# Mutating a nanobody against a bacterial coiled coil domain-containing protein

Target, a bacterial coiled coil domain-containing protein (possibly one domain of it): MSEKSAYEQKLRAKLDELQAEVDKLKAKAQGAQADARIKQEQQQEIDKLEERRDEMREKLDELRNSSDDAWDDIKAGAERAWDSLSDSLEKARSRFK

Starting nanobody, numbered sequentially along the chain: QWQLVESGGGLVQAGGSLRLSCTASGFDFSFSSMGWYRQTAGNEREWVAAIDAIGRTNYADSVKGRFTISRDNAKNTVYLQMNSLKPEDTAVYYCAARNSIRRTGEGDYEYWGQGTPVTVSS

Co-folded model of the target and the binder:
Amino acid sequence: MSEKSAYEQKLRAKLDELQAEVDKLKAKAQGAQADARIKQEQQQEIDKLEERRDEMREKLDELRNSSDDAWDDIKAGAERAWDSLSDSLEKARSRFK
Amino acid sequence: QWQLVESGGGLVQAGGSLRLSCTASGFDFSFSSMGWYRQTAGNEREWVAAIDAIGRTNYADSVKGRFTISRDNAKNTVYLQMNSLKPEDTAVYYCAARNSIRRTGEGDYEYWGQGTPVTVSS
Repeated sequence: MSEKSAYEQKLRAKLDELQAEVDKLKAKAQGAQADARIKQEQQQEIDKLEERRDEMREKLDELRNSSDDAWDDIKAGAERAWDSLSDSLEKARSRFK
Repeated sequence: QWQLVESGGGLVQAGGSLRLSCTASGFDFSFSSMGWYRQTAGNEREWVAAIDAIGRTNYADSVKGRFTISRDNAKNTVYLQMNSLKPEDTAVYYCAARNSIRRTGEGDYEYWGQGTPVTVSS
């Protein structure tokens, strides 16, 4: 297994784990007894989180399809996408207490 | 709730090696950021190393090239391999954690172990 392939698989596994966290937040939003404004805010945070997750998935697909010559630049891009996703998850968690 | 337990400290000759372990329980270890700090008597805790949820590492200049932080998510354990030890590495070493998937450096940790003493004799 190449270094690129091993790295891509590790990040994809982490994305799968993060998807489980997203699912927990979605379940909390569906079960919450809160006014409409709070529910709208929660849904907005979930939407942003899912957008960042989709961006991360696209970066992983890029990594998978990249040549070895482009590896360092695409790795840096994938790590920036991960950081954006991590920030969105932390922000979403704070909205759900 | 988070619980962190360090082990592996002891007495070692200068130039020697030690491997510290920190086992975590009661939470999502694979999404945590982990770090090591050390403290000498009468001083503030000094950051040593950090590792985030995807394995990115960062080190204090004083230990770079000599110490290696790593993690084993299956065992909920973070390690600090300390090589080429010097008398100035003598300290109590603390494991630290943050429930955050973002890379952290110095100063962001919420949970702490009790510490494991390391003595490096000349």

All structures and mutation effects here are computed predictions, not measurements.

## Candidate 1

With Ser32Tyr + Glu106Asp, the binder is predicted to end up binding worse. Neither original residue, in CDR1 and CDR3 respectively, has a steady target contact, and the variant cannot be placed reliably, so contacts don't explain the drop. The starting design remains the running best.

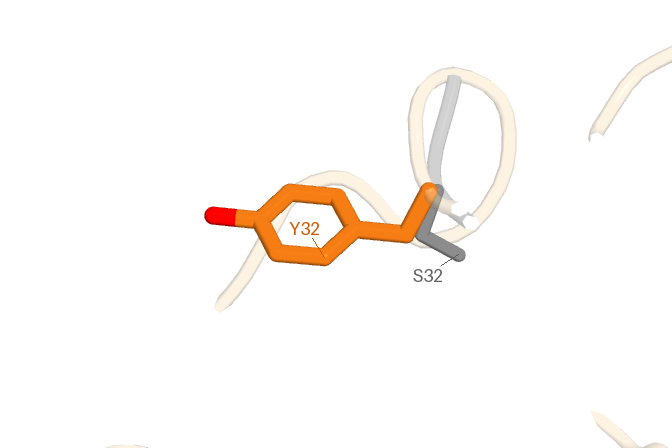
Ser32Tyr on the earlier pose, with the old side chain gray, the new one orange and no target residue (otherwise blue) close enough to draw. Only one of the repeated predictions is pictured each time, with dashes for its possible hydrogen bonds; the discussion ignores those that don't recur across predictions.

## Candidate 2

With Arg56Leu + Arg102Tyr, the modelled binder appears to hold the target less tightly. Binder Arg56 and Arg102 form salt bridges with target Asp83 and Asp87, respectively. Removing both positive charges from this acidic patch plausibly costs attraction, though the new pose is uncertain. Both arginines stay.

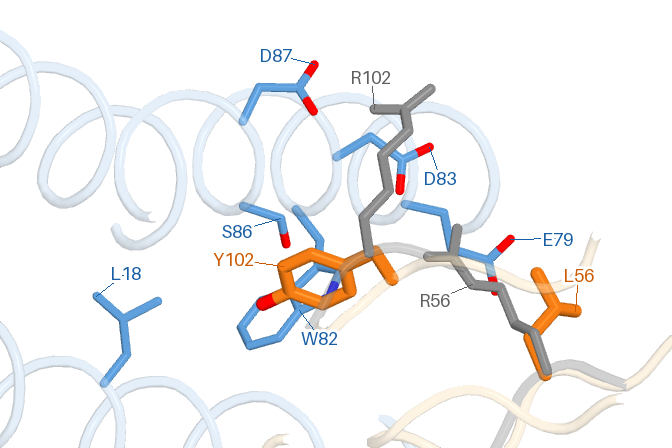
Arg56Leu + Arg102Tyr on the earlier pose, near target Glu79, Trp82, Asp83 and Asp87.

## Candidate 3

Should the binder carry Asp28Thr + Ser32Tyr + Ile54Leu, its predicted affinity rises, making this the running best. Binder Asp28 sits near the like-charged target Glu21, whereas Thr28, in a shifted pose, hydrogen-bonds to target Glu90 and Arg93. The new Tyr32 rests against that same Glu90. In CDR2, Leu54 meets target Tyr7, Lys10 and Lys14, giving up isoleucine's packing against Leu11 and Trp82.

Elsewhere, binder Phe31 trades target Glu21 for Trp82 and Leu89, and binder Asn99 gains a hydrogen bond to target Ser86. The binder's Arg56 loses its salt bridge and Ser100 its bond to target Glu90. Relieving repulsion may help, but no mutation is isolated.

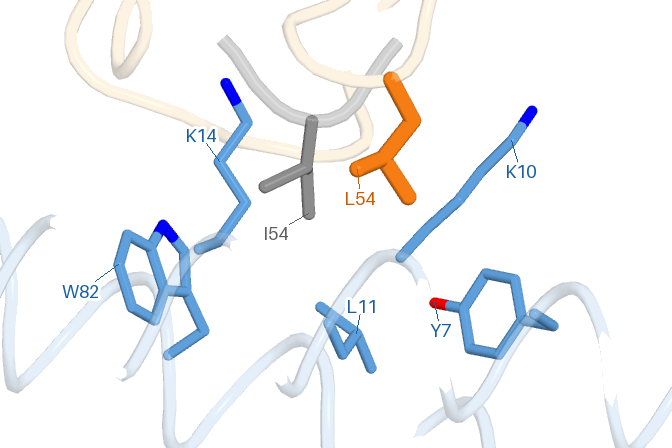
Ile54Leu beside target Tyr7, Lys10, Leu11, Lys14 and Trp82.

## Candidate 4

In the Asn99Tyr + Ile101Tyr variant, the predicted interaction is greatly weakened. Binder Asn99 hydrogen-bonds to target Ser86, while binder Ile101 nestles against target Leu11, Glu79 and Trp82. Two bulky rings may not fit this close-lying part of CDR3, though no dependable pose emerges to check. Neither is kept.

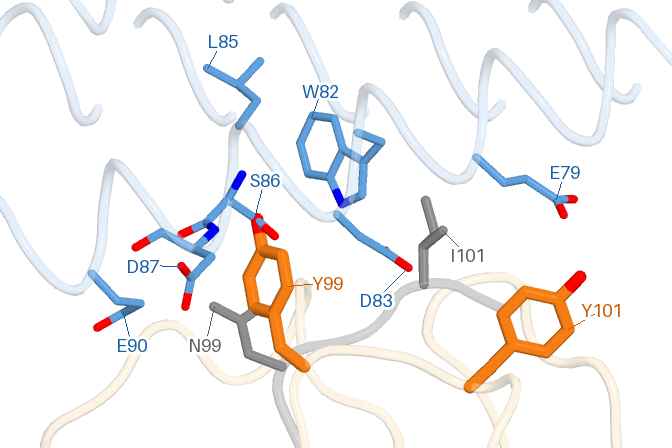
Asn99Tyr + Ile101Tyr on the earlier pose, near target Glu79, Trp82, Asp83 and Ser86.

## Candidate 5

Introduced into this binder, Thr28Asp + Tyr32Gly is a predicted setback for binding, and is dropped. Aspartate loses the hydrogen bonds to target Glu90 and Arg93 and again lies near Glu21, while glycine has no side chain to replace the tyrosine's packing. The pose shifts, restoring binder Arg56's bridge to target Asp83 but pulling binder Phe31 off target Trp82 and Leu89, apparently a poor trade.

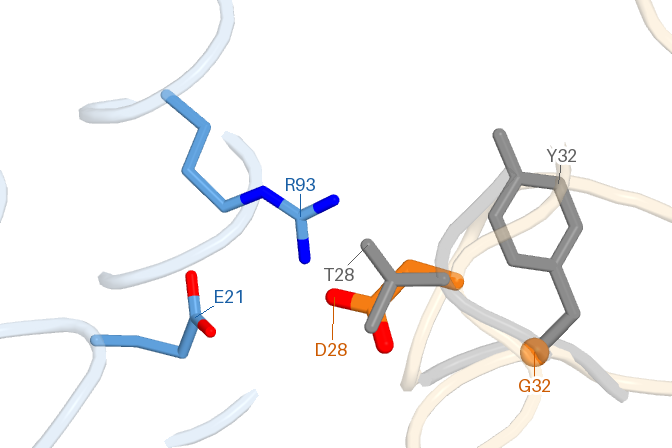
Thr28Asp + Tyr32Gly near target Glu21 and Arg93, with the old binder laid onto the new pose.

## Candidate 6

The Arg103Pro + Glu110Asp variant, modelled with the target, is seemingly a stronger binder and becomes the running best. Neither CDR3 position makes steady target contact before or after, but binder Arg56 gains a salt bridge to target Glu79. Proline might restrict the loop helpfully, although its effect cannot be separated from the aspartate's.

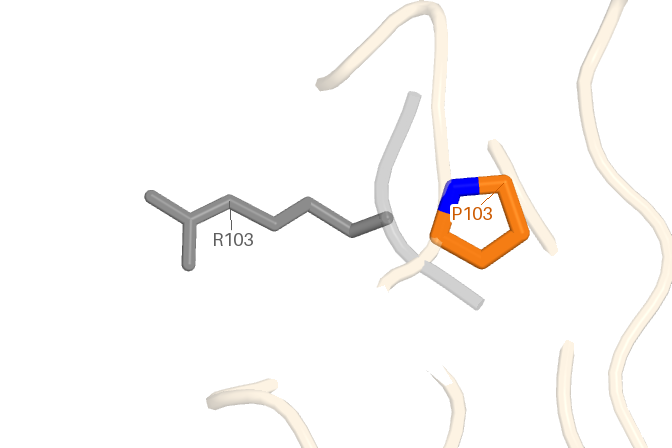
Arg103Pro, with no target residue close enough to draw.

## Candidate 7

As for Phe31Met, predicted binding ends up far worse, so phenylalanine stays. Its ring spans two helical stretches of the target, touching Lys14, Glu17, Leu18 and Glu21 on one and Trp82 and Leu89 on the other. Flexible methionine yields no trustworthy pose, suggesting that hydrophobicity alone cannot replace the flat ring.

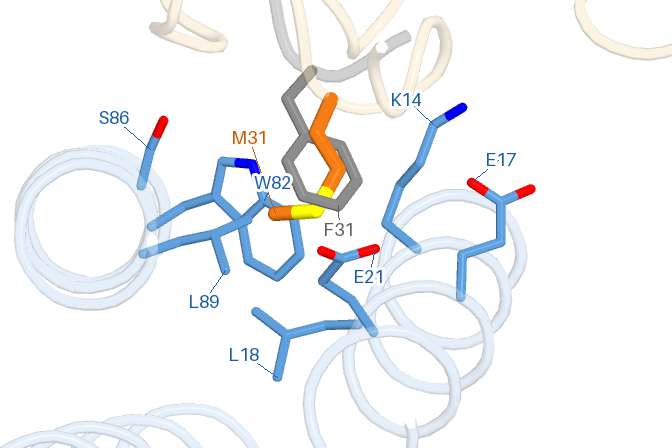
Phe31Met among target Lys14, Glu17, Leu18, Glu21, Trp82 and Leu89.

## Candidate 8

With Thr28Asp + Tyr32Ser, the binder is predicted to bind far less tightly. These reversions remove the threonine that bonds to target Glu90 and Arg93 and the tyrosine that leans on Glu90. The new placement is unresolved, but returning a negative charge near the target's glutamates is a likely liability. The running best stands.

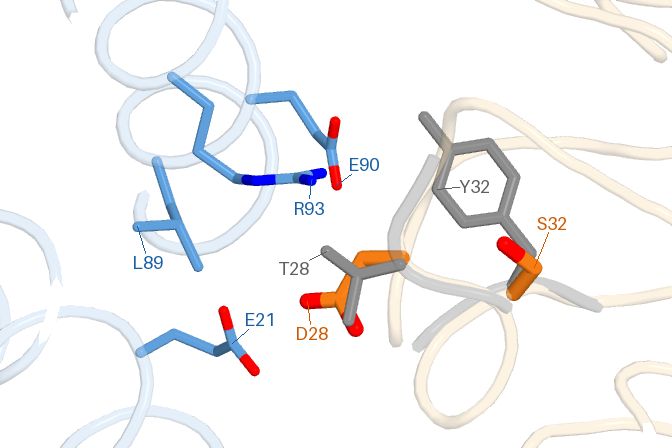
Thr28Asp + Tyr32Ser on the earlier pose, near target Glu21, Leu89, Glu90 and Arg93.

## Candidate 9

Should the binder carry Phe31Tyr + Arg56Asp + Ile101Met, its expected affinity falls sharply. The mutations add a hydroxyl to a closely surrounded ring, reverse the charge paired with target Glu79, and replace the branched side chain lying against target Leu11 and Trp82. Any could hurt, and there is no credible pose to distinguish them. All are discarded.

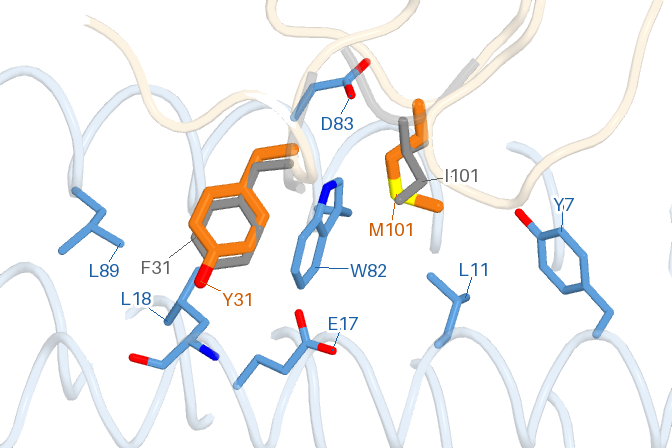
Phe31Tyr + Ile101Met near target Leu11, Leu18, Trp82 and Leu89.

## Candidate 10

In the Phe31Ile variant, the computed interaction is much weaker, and the mutation is dropped. No reliable complex emerges. Shorter, branched isoleucine probably cannot reach from target Leu18 across to Trp82 and Leu89 as the ring does. Together with the methionine result, this points to a shape requirement.

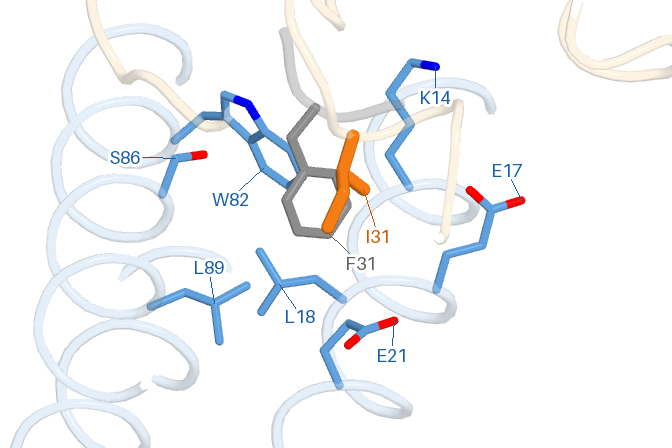
Phe31Ile among target Lys14, Leu18, Trp82 and Leu89.

## Candidate 11

Introduced alone, Ala53Ile is a predicted improvement for binding and gives the new running best. This CDR2 position keeps its backbone hydrogen bond to target Lys14 and adds packing against that lysine and target Trp82. The larger side chain presumably covers nonpolar surface that alanine cannot reach.

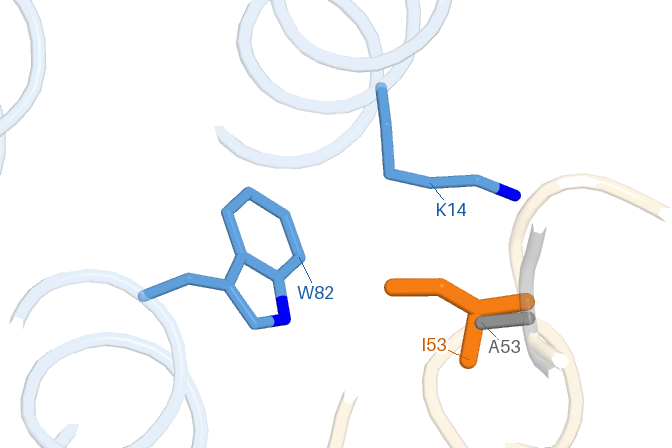
Ala53Ile beside target Lys14 and Trp82.

## Candidate 12

The Tyr32Asn + Ser100Tyr variant is modelled as a weaker binder and is set aside. Binder Tyr32 only grazes target Glu90 at this point, and asparagine loses even that. At binder position 100, a hydrogen bond to target Asp83 gives way to packing. A carboxylate probably prefers the hydrogen bond, but either mutation could be responsible.

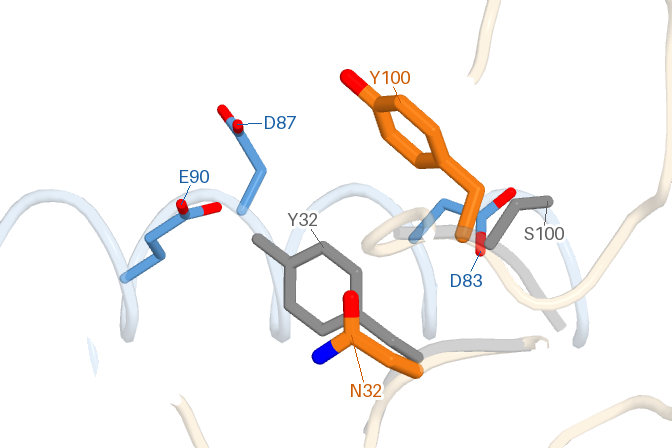
Tyr32Asn + Ser100Tyr near target Asp83, Asp87 and Glu90.

## Candidate 13

As for Thr28Asp + Ile53Ala, the binder ends up with far worse predicted binding and no settled pose. It gives up threonine's hydrogen bond to target Glu90 and isoleucine's packing against target Lys14 and Trp82, so neither mutation is kept. Each return to binder Asp28 fares badly, though always alongside another mutation.

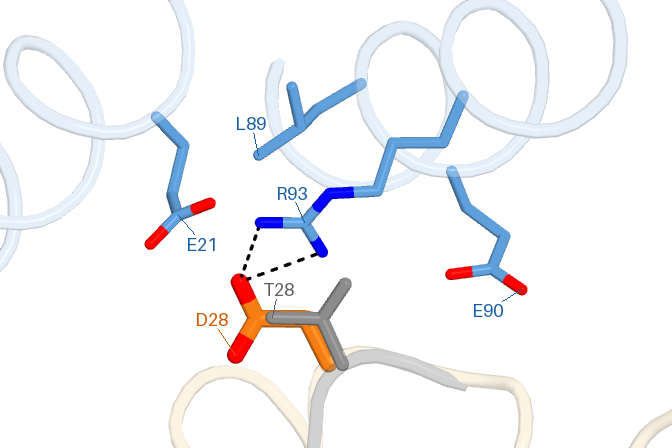
Thr28Asp near target Glu21, Leu89, Glu90 and Arg93.

## Candidate 14

With Asn58Lys, the modelled binder appears to bind about as tightly as before. Neither side chain at this CDR2 position engages the target consistently, which probably explains why the added charge matters little. The running best keeps asparagine.

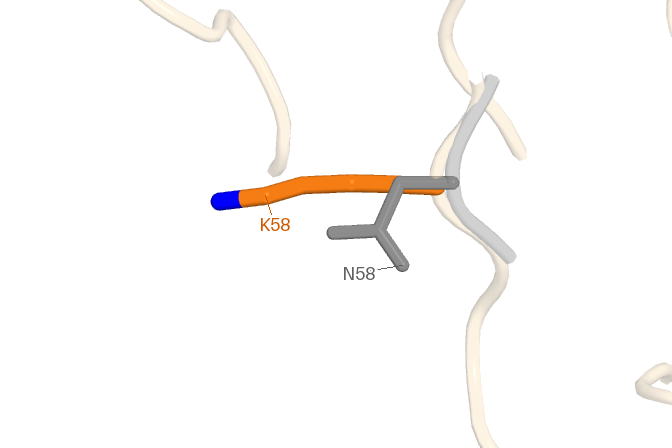
Asn58Lys, with no target residue close enough to draw.

## Candidate 15

Should the binder carry Phe27Trp + Ser30Arg + Tyr32Val, its predicted affinity falls, leaving the running best unchanged. Binder Ser30 hydrogen-bonds to target Lys14 and Glu17, whereas arginine forms salt bridges with target Glu17 and Glu21. Tryptophan keeps phenylalanine's faint touch on target Glu90 but not Arg93, and valine loses tyrosine's light contact. The new salt bridges apparently fail to offset the combined losses.

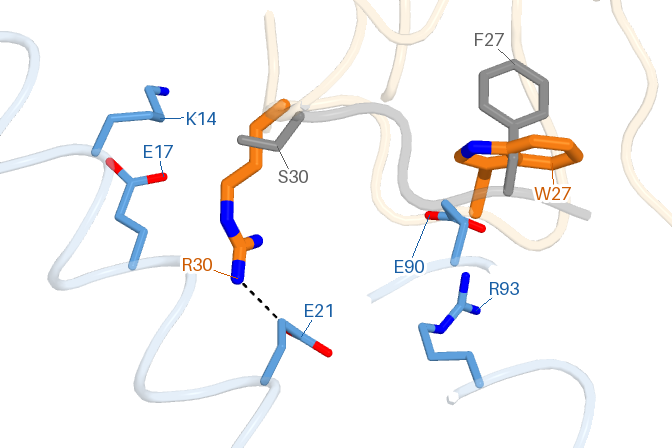
Phe27Trp + Ser30Arg near target Lys14, Glu17, Glu21, Glu90 and Arg93.

## Candidate 16

In the Arg56Ser + Gly105Glu variant, the predicted interaction is strengthened, and both mutations are kept. By now binder Arg56 lies against target Tyr7 but also near the like-charged target Lys75. Serine makes no steady contact, nor does either residue at binder position 105, while binder Arg102 gains a salt bridge to target Glu79. Less repulsion and this new pairing may explain the gain, though neither mutation is tested alone.

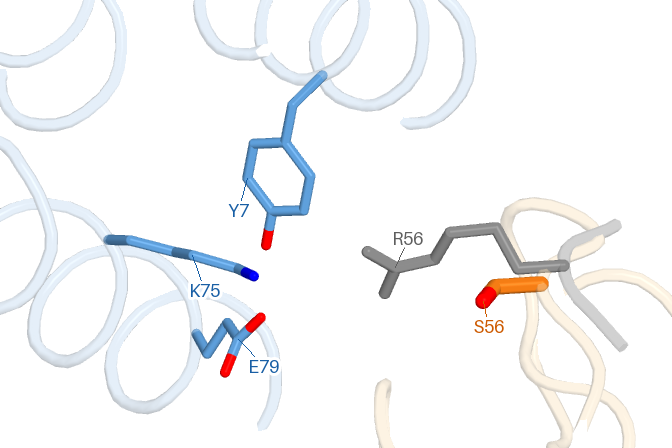
Arg56Ser near target Tyr7, Lys75 and Glu79.

## What this target wants from a binder

Candidate 16 is the overall best, predicted to bind far better than the start and with a confidently modelled interface. It carries Asp28Thr + Ser32Tyr + Ala53Ile + Ile54Leu + Arg56Ser + Arg103Pro + Gly105Glu + Glu110Asp.

Final sequence: QWQLVESGGGLVQAGGSLRLSCTASGFTFSFYSMGWYRQTAGNEREWVAAIDILGSTNYADSVKGRFTISRDNAKNTVYLQMNSLKPEDTAVYYCAARNSIRPTEEGDYDYWGQGTPVTVSS

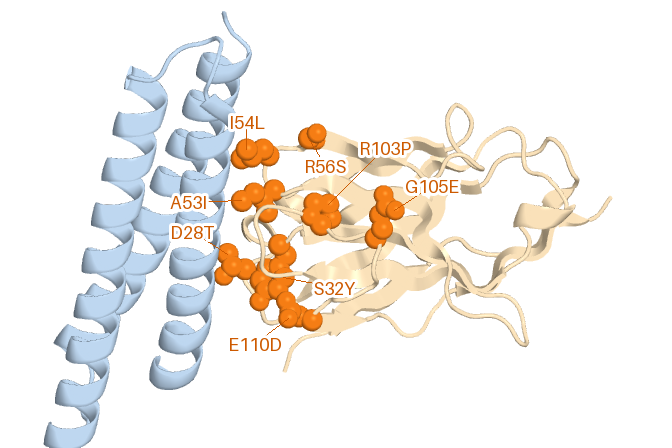
The whole final complex, target pale blue and binder pale orange, with side chains that differ from the start as orange spheres.

The predictions favor a hydrophobic center, with binder Phe31 spanning target Leu18, Trp82 and Leu89. Branched aliphatic binder residues extend it: Ile53 against target Lys14 and Trp82, Leu54 against target Tyr7, Lys10 and Leu11, and Ile101 against target Leu11 and Glu79.

Around it, they favor small hydrogen-bonding side chains on the binder: Thr28 for target Arg93, Ser30 for target Lys14 and Glu17, Asn99 for target Ser86, and Ser100 for target Asp83. Binder Tyr32 covers target Glu90, and binder Arg102 supplies a positive partner for target Glu79.

The clearest predicted penalty comes from replacing binder Phe31. More tentatively, since these changes come only in combinations, the predictions disfavor aspartate at binder position 28, bulky residues at 30 and 99 to 101, and a positive charge at 56 when it lies beside target Lys75.